# Minibinder replacements against Streptomyces EACC1

The target is effector-associated constant component EACC1 from an unclassified Streptomyces, possibly a single domain of it.

Target sequence: MSSHTYAIRVGGDSGGEDLRRLAQWLRDDEYVGEAGALSFEAGPPVEGAMGAAFDLIQFCVDSGFQTANLILAVSLWRGTRSVPPEVTIERDGVRIEVRGADPDTVARLAARLENG

Starting 75-residue minibinder: SLAKIRGLEEHEAALIQLIAEIKAEIKKVKEESEPDDPAAIKRLKDLRFQLRVAKSTLKKARKILKAERAEEAAQ

The predicted pose of the binder on its target:
């Protein structure tokens, strides 16, 4: 049984506040939290930043987890922000930007993450 | 805002479509496979979990949309 690791980053995220909120959003989803393990990875120290700045969320899930579900959960969270930030998801060296919920776009992004 | 409501409506529609697609795939696997086929059992387990995830996200989207519409109406 194999697993996949997704790296999720939030652009323009001073001190990692949005990343922490996104992680909480994903953990609070009962079924997404059951699908895998979320962890933070600290980035390099940023001059002038107070405390550690988190760089990304790692989401490790069973390979049967549907990538489109992750994209839509992240996209929904992004859409709740006053100023929607740039959010990227990376798997196996392939990176996509989460922009919206258009079904054709979501399917294309999921296919890119799953096989390029 | 009205732009936020439109985006949430797009999310709702996308999730409804995803749910329908997962349900159709479940039906197809059940029709095309023997009940005790180990590959089919695994596939159905994965699809049913995906369905639960999509339904959970849809419930969240609808809750947020209701709140956003109420806030917009109060302005």
């Amino acid at each position: 049984m194999s697993s996949h690791t997704y790296a999720i980053r939030v652009g323009g995220d001073s001190g990692g506040e949005d990343l922490r909120r996104l992680a909480q959003w994903l953990r609070d989803d009962e079924y997404v939290g059951e699908a895998g393990a979320l962890s933070f990875e600290a980035g390099p120290p940023v001059e002038g930043a107070m405390g550690a700045a988190f760089d990304l969320i790692q989401f490790c899930v069973d390979s049967g987890f549907q990538t489109a579900n992750l994209i839509l959960a992240v996209s929904l969270w992004r859409g709740t922000r006053s100023v929607p930030p740039e959010v990227t998801i990376e798997r196996d060296g392939v990176r996509i930007e989460v922009r919206g919920a258009d079904p054709d776009t979501v399917a294309r992004l999921a296919a890119r993450l799953e096989n390029g | 805002s009205l732009a936020k409501i439109r985006g949430l409506e797009e999310h709702e529609a996308a999730l409804i479509q995803l749910i329908a697609e997962i349900k159709a795939e479940i039906k197809k696997v059940k029709e095309e496979s023997e009940p005790d086929d180990p590959a089919a059992i695994k596939r159905l387990k994965d699809l049913r979990f995906q369905l639960r995830v999509a339904k959970s996200t849809l419930k969240k989207a609808r809750k947020i949309l209701k709140a956003e519409r109420a806030e917009e109406a109060a302005q």

The site combines the target's helical residues Trp25, Tyr31, Asn69, Leu72, Leu76 and Pro103 with loop residues Gln66 and Ala101, bordered by acidic Asp29, Asp62 and Asp102. Binder helix 1 runs past the target's Thr80, Pro103 and Leu72, while helix 2 covers its Tyr31, Asn69 and Trp25.

All structures here are computed, so every effect on binding is a prediction, not a measurement. Each round makes replacements in the parent, the best binder so far, and is compared with it.

## Round 1: arginine in place of Ala14

For the Arg14 variant, predicted affinity relative to the parent falls. In binder helix 1, Ala14 sits against the target's Ala101 and Pro103. Arginine trades the proline contact for Asp102, the binder shifts, and its Leu15 leaves target Leu72. The long side chain probably needs more room than this spot offers. The parent stays.

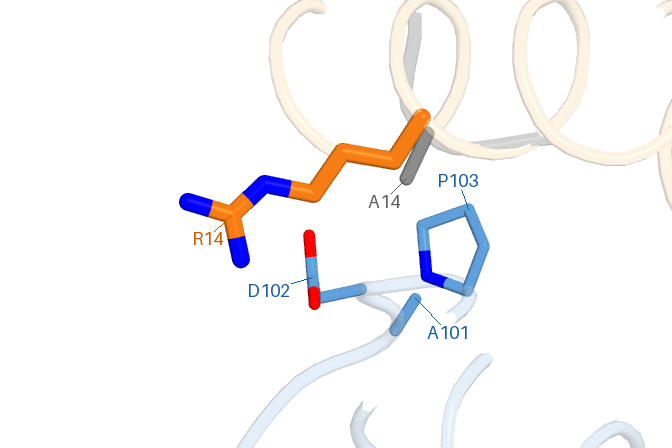
Arginine (orange) in place of Ala14 (gray) near target Ala101, Asp102 and Pro103 (blue), with the old binder laid onto the new pose. In every panel, a dashed line is a polar contact in that particular model; only those that persist from model to model count as bonds in the text.

## Round 2: glutamine in place of Glu10, tryptophan in place of Arg52, alanine in place of Ser56

For these replacements, predicted binding is much lower, with no reliable placement of the binder. In the parent, Glu10 hydrogen-bonds to the backbone of target Asp102, while Arg52 and Ser56 on helix 2 lean on target Tyr31. Alanine cannot make the serine's hydrogen bond to target Asp29, but the three effects cannot be separated. The parent is kept.

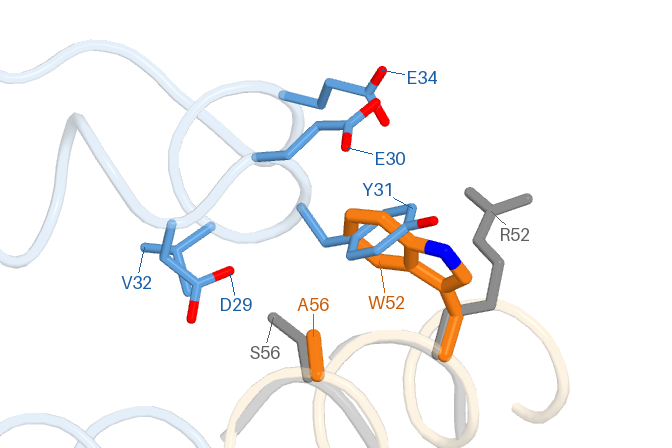
Tryptophan in place of Arg52 and alanine in place of Ser56, laid onto the parent's pose near target Asp29, Tyr31 and Glu34.

## Round 3: serine in place of Ala54, alanine in place of Ser56, isoleucine in place of Ala61

This variant's predicted grip is far looser than before, and its position is uncertain. On binder helix 2, Ala54 grazes target Asn69 and Ala61 rests on target Leu76. A branched isoleucine could crowd the latter, though either other replacement may contribute. None is kept.

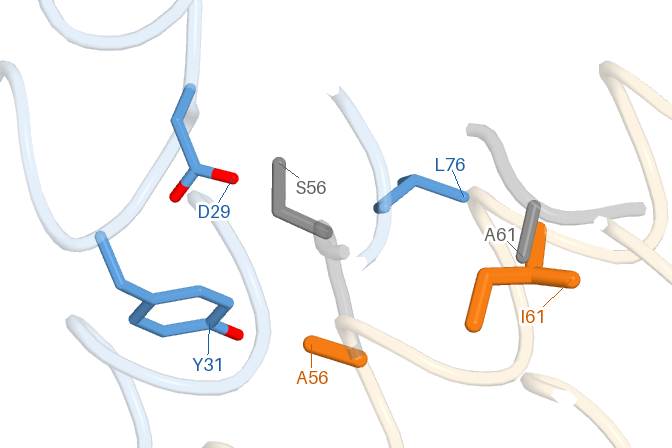
Alanine in place of Ser56 and isoleucine in place of Ala61, with target Asp29, Tyr31 and Leu76.

## Round 4: glutamate in place of Asp46

For the Glu46 variant, predicted affinity drops sharply, and no dependable pose emerges. Asp46, on binder helix 2, already lies near the like charge of target Asp62. A longer acid may worsen that repulsion or fit poorly. Aspartate stays.

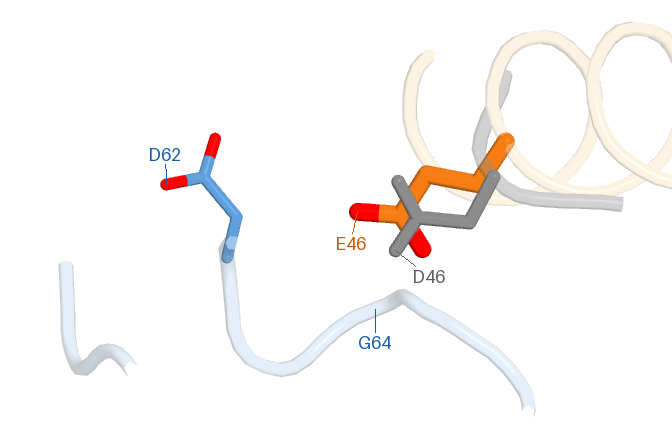
Glutamate in place of Asp46, beside target Asp62 and Gly64.

## Round 5: phenylalanine in place of Leu18, methionine in place of Lys42, aspartate in place of Ser56

For this combination, modeled binding is much lower. Binder Leu18 lies against target Asn69, whereas phenylalanine meets target Leu72, Pro103 and Val106 in a shifted pose. Met42 gives up the lysine's slight contact with target Asp62, and Asp56 hydrogen-bonds to target Tyr31 instead of Asp29. Removing a positive charge and adding a negative one plausibly suits this acidic surface poorly. The parent stands.

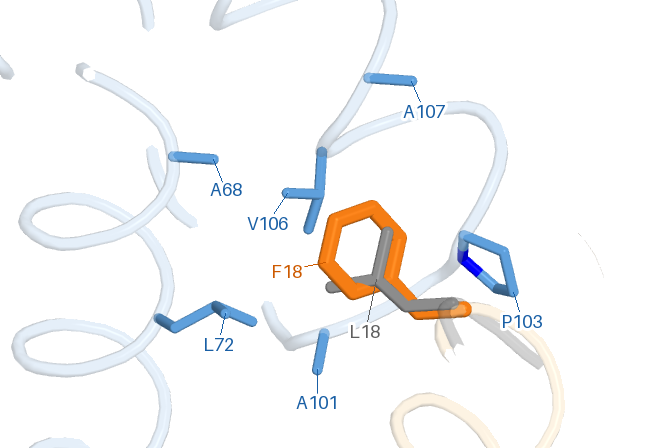
Phenylalanine in place of Leu18 near target Leu72, Pro103 and Val106, with the old binder laid onto the new pose.

## Round 6: glutamate in place of Leu8, leucine in place of Ala14, isoleucine in place of Leu15

The expected grip is far looser than before, without a trustworthy pose. All three sit on binder helix 1, where Leu8 brushes target Leu76 and Leu15 meets target Leu72. Leucine at 14 may be too large, as arginine seems to be, but the added charge at 8 and altered branching at 15 are also suspects. All are dropped.

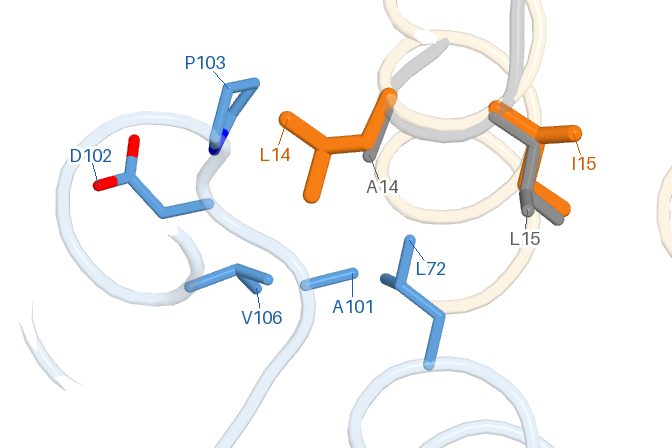
Leucine in place of Ala14 and isoleucine in place of Leu15, laid onto the parent's pose near target Leu72, Ala101 and Pro103.

## Round 7: leucine in place of Ala14, leucine in place of Arg52, arginine in place of Lys60

Predicted affinity falls steeply for this variant, which cannot be placed with confidence. The parent's Arg52 contacts target Tyr31, and its Lys60 only skims target Trp25, Asp29 and Leu76. Leu14 recurs from round 6, adding to the suspicion of crowding without isolating it. The parent stays.

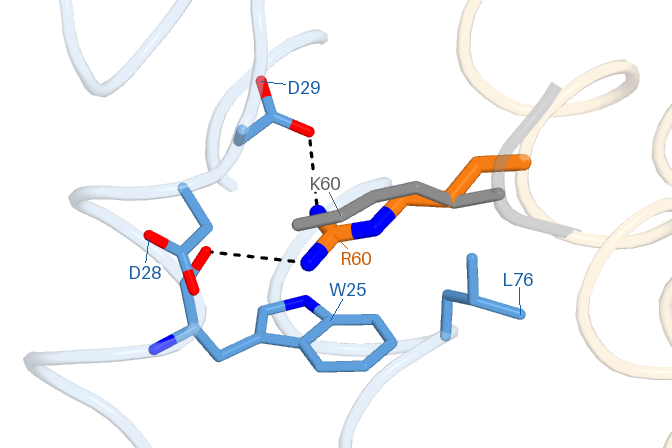
Arginine in place of Lys60, with target Trp25, Asp28, Asp29 and Leu76.

## Round 8: methionine in place of Glu10, lysine in place of Ala13, threonine in place of Ser33

For these replacements, predicted binding is higher. Met10 rests against target Asp102, giving up the glutamate's backbone hydrogen bond but removing an acid-to-acid approach. Lys13 reaches target Pro103, where alanine has no lasting contact. Binder loop position 33 makes no stable contact either way. Charge relief and added packing are plausible causes, neither tested alone. This variant becomes the parent.

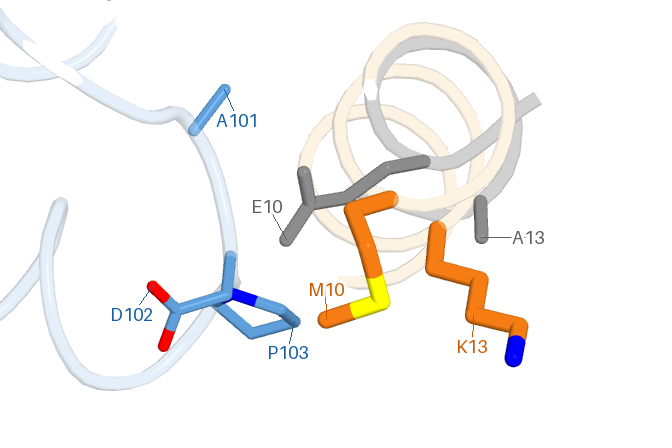
Methionine in place of Glu10 and lysine in place of Ala13, near target Ala101, Asp102 and Pro103.

## Round 9: glutamine in place of Lys13, tyrosine in place of Leu18, isoleucine in place of Arg52

This variant's modeled grip is looser than before. Gln13 loses target Pro103, and Ile52 hardly reaches target Tyr31. Tyr18 leaves the target's Ala68 and Asn69 for Leu72, Pro103 and Val106. The pose shifts, as with phenylalanine, suggesting that a large hydrophobic ring here draws helix 1 out of position. The parent is kept.

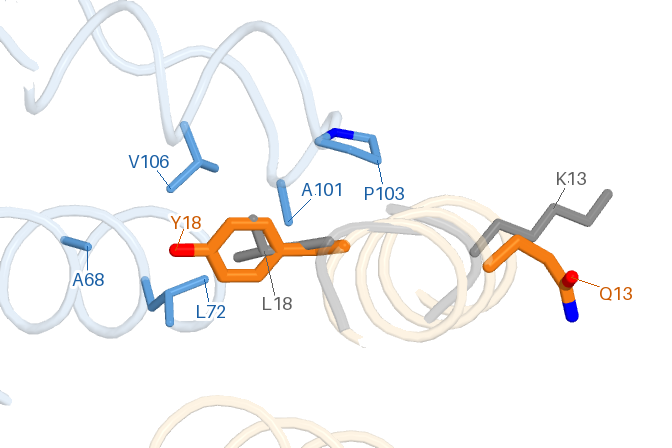
Tyrosine in place of Leu18 and glutamine in place of Lys13 near target Leu72, Pro103 and Val106, with the old binder laid onto the new pose.

## Round 10: leucine in place of Gln50, asparagine in place of Ala54, leucine in place of Thr57

Relative to the parent, predicted affinity falls a long way, and the pose is unresolved. Gln50, on binder helix 2, hydrogen-bonds to target Asn69 and the backbone of Gln66, which leucine's side chain cannot do. Binder Ala54 and Thr57 make only glancing contacts. The lost bonds are a likely cause, though crowding at 54 could contribute. None is kept.

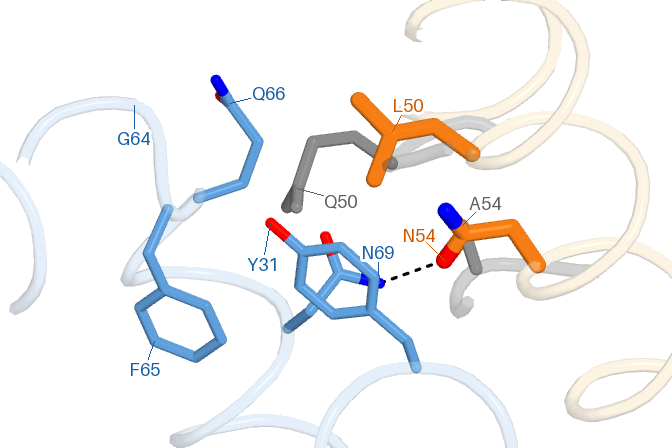
Leucine in place of Gln50 and asparagine in place of Ala54, near target Phe65, Gln66 and Asn69.

## Round 11: valine in place of Lys60

For Val60, computed binding is much lower, with no credible pose. In this parent, Lys60 lies against target Trp25 and forms a salt bridge with target Asp29. Valine has neither the reach nor the charge, and is less comfortable in a helix, any of which could matter. Lysine stays.

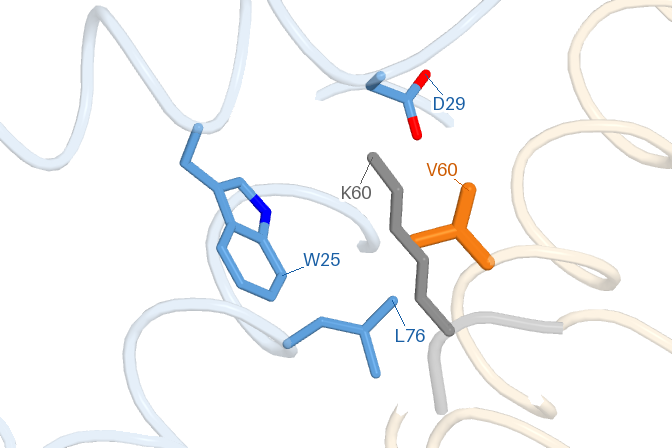
Valine in place of Lys60, with target Trp25, Asp29 and Leu76.

## Round 12: valine in place of His11

The Val11 variant's predicted grip is tighter than before. In binder helix 1, His11 hydrogen-bonds to the backbone of target Leu72 and Leu76. Valine gives up those bonds but keeps contact with target Ser75, Leu76 and Ala101, and binder Leu8 now reaches target Gly79. A compact hydrophobic group apparently suits this largely nonpolar patch better, even though binder Ser56 loses its bond to target Asp29. Val11 is carried forward.

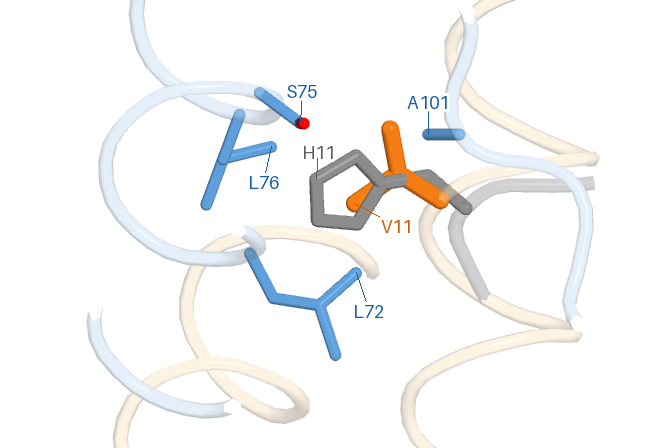
Valine in place of His11, among target Leu72, Ser75, Leu76 and Ala101.

## Round 13: valine in place of Ala14, arginine in place of Leu18, leucine in place of Phe49

For this variant, predicted affinity stays about level. Val14 adds contacts with target Asp102 and Val106, Arg18 hydrogen-bonds to target Gln66 and Asn69, and Leu49 preserves the phenylalanine's contacts with target Tyr31, Glu34 and Ala35. The contacts do not explain why the additions bring no net gain. The parent stays.

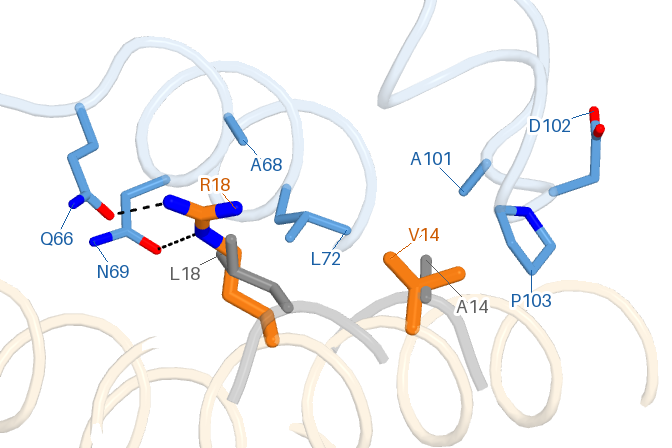
Valine in place of Ala14 and arginine in place of Leu18, near target Gln66, Asn69, Leu72 and Pro103.

## Round 14: histidine in place of Leu18, aspartate in place of Glu34, leucine in place of Thr57

For this combination, modeled binding is higher. His18 keeps the leucine's contacts with target Ala68 and Leu72 while hydrogen-bonding to target Gln66 and Asn69. Leu57 settles against target Leu72 and Ala73, which threonine only brushes. Binder loop position 34 has no lasting target contact with either acid. Polar pairing and hydrophobic filling may both help, but neither is isolated. All three enter the parent.

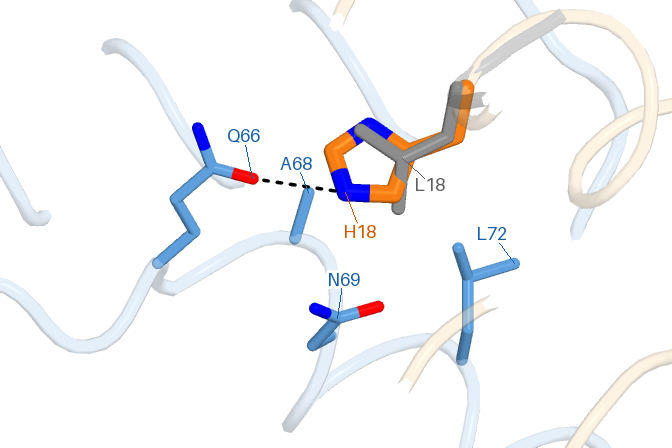
Histidine in place of Leu18, with target Gln66, Ala68, Asn69 and Leu72.

## Round 15: leucine in place of Lys42, glutamate in place of Arg52, phenylalanine in place of Ala54

The expected grip is far looser than before. Leu42 forfeits the lysine's salt bridge to target Asp62, while Glu52 still meets target Tyr31. Phe54 spreads over target Ala68, Asn69 and Leu72, and binder His18 loses its hydrogen bonds to the target, suggesting competition for the same space. The parent stands.

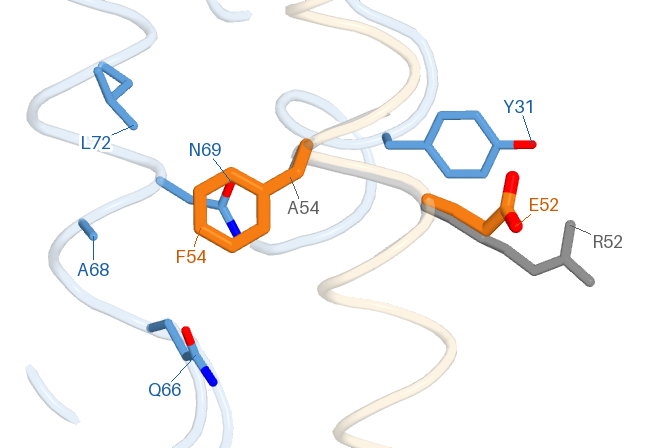
Phenylalanine in place of Ala54 and glutamate in place of Arg52, with target Tyr31, Ala68, Asn69 and Leu72.

## Round 16: asparagine in place of Met10, phenylalanine in place of Val11, isoleucine in place of Gln50

Predicted affinity for this variant falls heavily. Asn10 loses target Asp102, while Phe11 keeps target Ser75 and Leu76 and adds Ala101. Ile50 still touches target Gln66 but loses the glutamine's hydrogen bonds. Together with round 10, this points toward a polar side chain at 50, although other replacements accompany both tests. All are dropped.

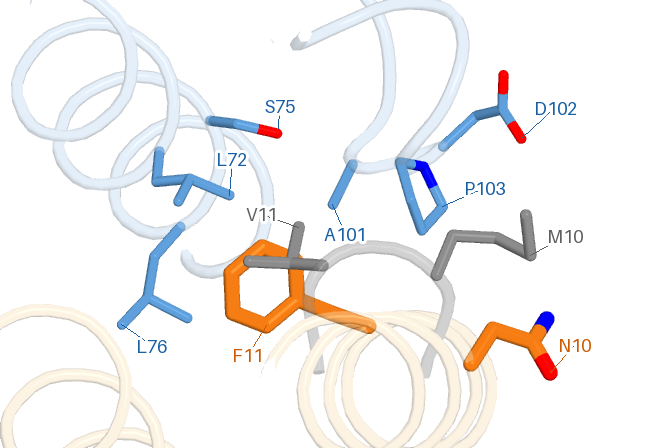
Phenylalanine in place of Val11 and asparagine in place of Met10, near target Ser75, Leu76, Ala101 and Asp102.

## Round 17: aspartate in place of Lys13, isoleucine in place of Arg52, methionine in place of Leu57

For these replacements, predicted binding is roughly steady. Asp13 still meets target Pro103, Ile52 holds target Tyr31, and Met57 keeps target Leu72 and Ala73 while adding Asn69. Positive charge therefore seems dispensable at binder positions 13 and 52. The parent is kept.

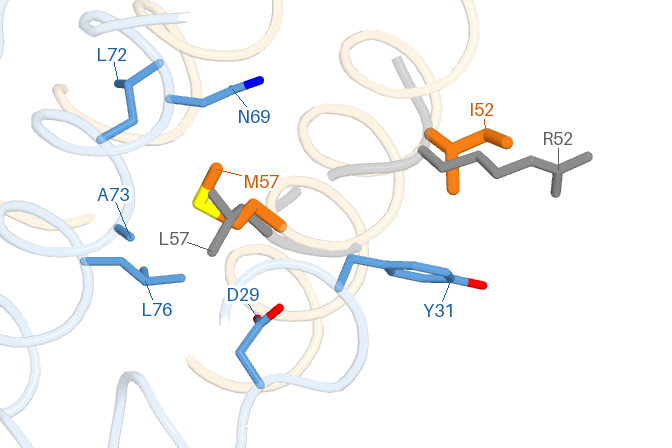
Methionine in place of Leu57 and isoleucine in place of Arg52, near target Tyr31, Asn69, Leu72 and Ala73.

## Round 18: glutamate in place of Ile22, asparagine in place of Asp46, arginine in place of Lys60

The computed grip is about as tight as before. Glu22 turns a packing contact with target Gln66 into a hydrogen bond. Asn46 removes the like charge near target Asp62 and bonds to the backbone of target Gly64. Arg60 keeps the salt bridge to target Asp29 and bonds to the backbone of target Trp25. The cost of stripping water from polar groups may offset these bonds. The parent stays.

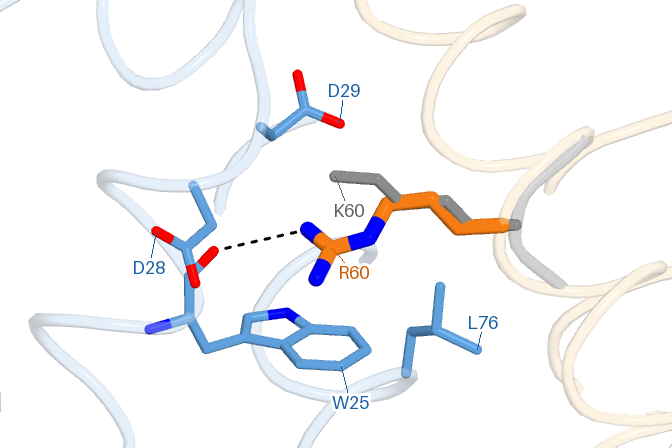
Arginine in place of Lys60, beside target Trp25, Asp28, Asp29 and Leu76.

## Round 19: arginine in place of Lys4, glutamate in place of Gln17, glycine in place of Ser56

For this variant, predicted affinity stays close to the parent's. Arg4 loses the lysine's hydrogen bond to the backbone of target Thr80, Glu17 keeps target Pro103, and Gly56 lets go of target Asp29 and Tyr31. The serine's bond thus looks dispensable here, making it a doubtful explanation for rounds 2, 3 and 5. The parent is retained.

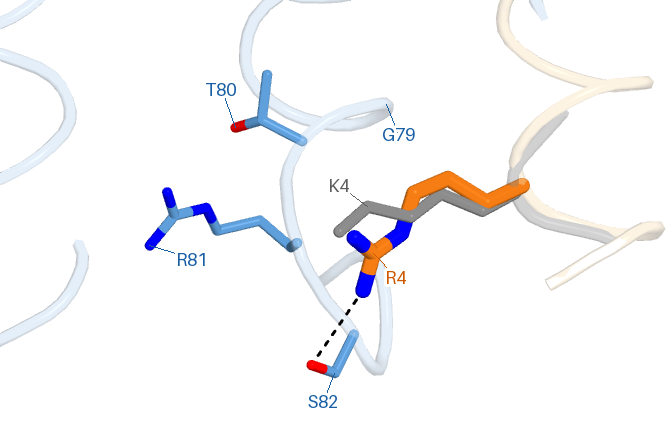
Arginine in place of Lys4, near target Gly79, Thr80, Arg81 and Ser82.

## The resulting design

The best design is the round 14 variant, carrying Met10, Val11, Lys13, His18, Thr33, Asp34 and Leu57. It is predicted to bind far better than the start, with a confidently modeled interface.

Final sequence: SLAKIRGLEMVEKALIQHIAEIKAEIKKVKEETDPDDPAAIKRLKDLRFQLRVAKSLLKKARKILKAERAEEAAQ

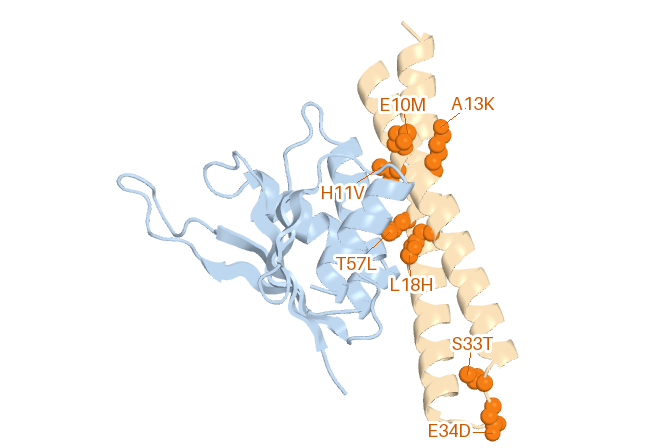
The whole final complex, with the target pale blue, the binder pale orange and side chains that differ from the start as orange spheres.

## What this target wants from a binder

The predictions favor hydrophobic cover over the target's Leu72, Ala73 and Leu76: valine at binder position 11, the only improvement isolated, and leucine or methionine at 57, alongside the original Leu15 and Ala61. Beside the target's Gln66 and Asn69, they favor hydrogen-bonding side chains, namely binder Gln50 and His18. Binder Phe49 and Val53 cover target Tyr31, with leucine apparently acceptable at 49.

At the acidic rim, they favor lysine or arginine at binder 60 facing target Asp29 and, less certainly, lysine at 42 facing target Asp62 and methionine at 10 beside target Asp102. Binder positions 13, 17 and 52 appear more forgiving.

The clearest replacements to avoid, each predicted to weaken binding alone, are arginine at 14, glutamate at 46 and valine at 60. Evidence from combined replacements also argues for keeping alanine at 54, nothing larger than valine at 14, no phenylalanine or tyrosine at 18, and no hydrophobic side chain at 50.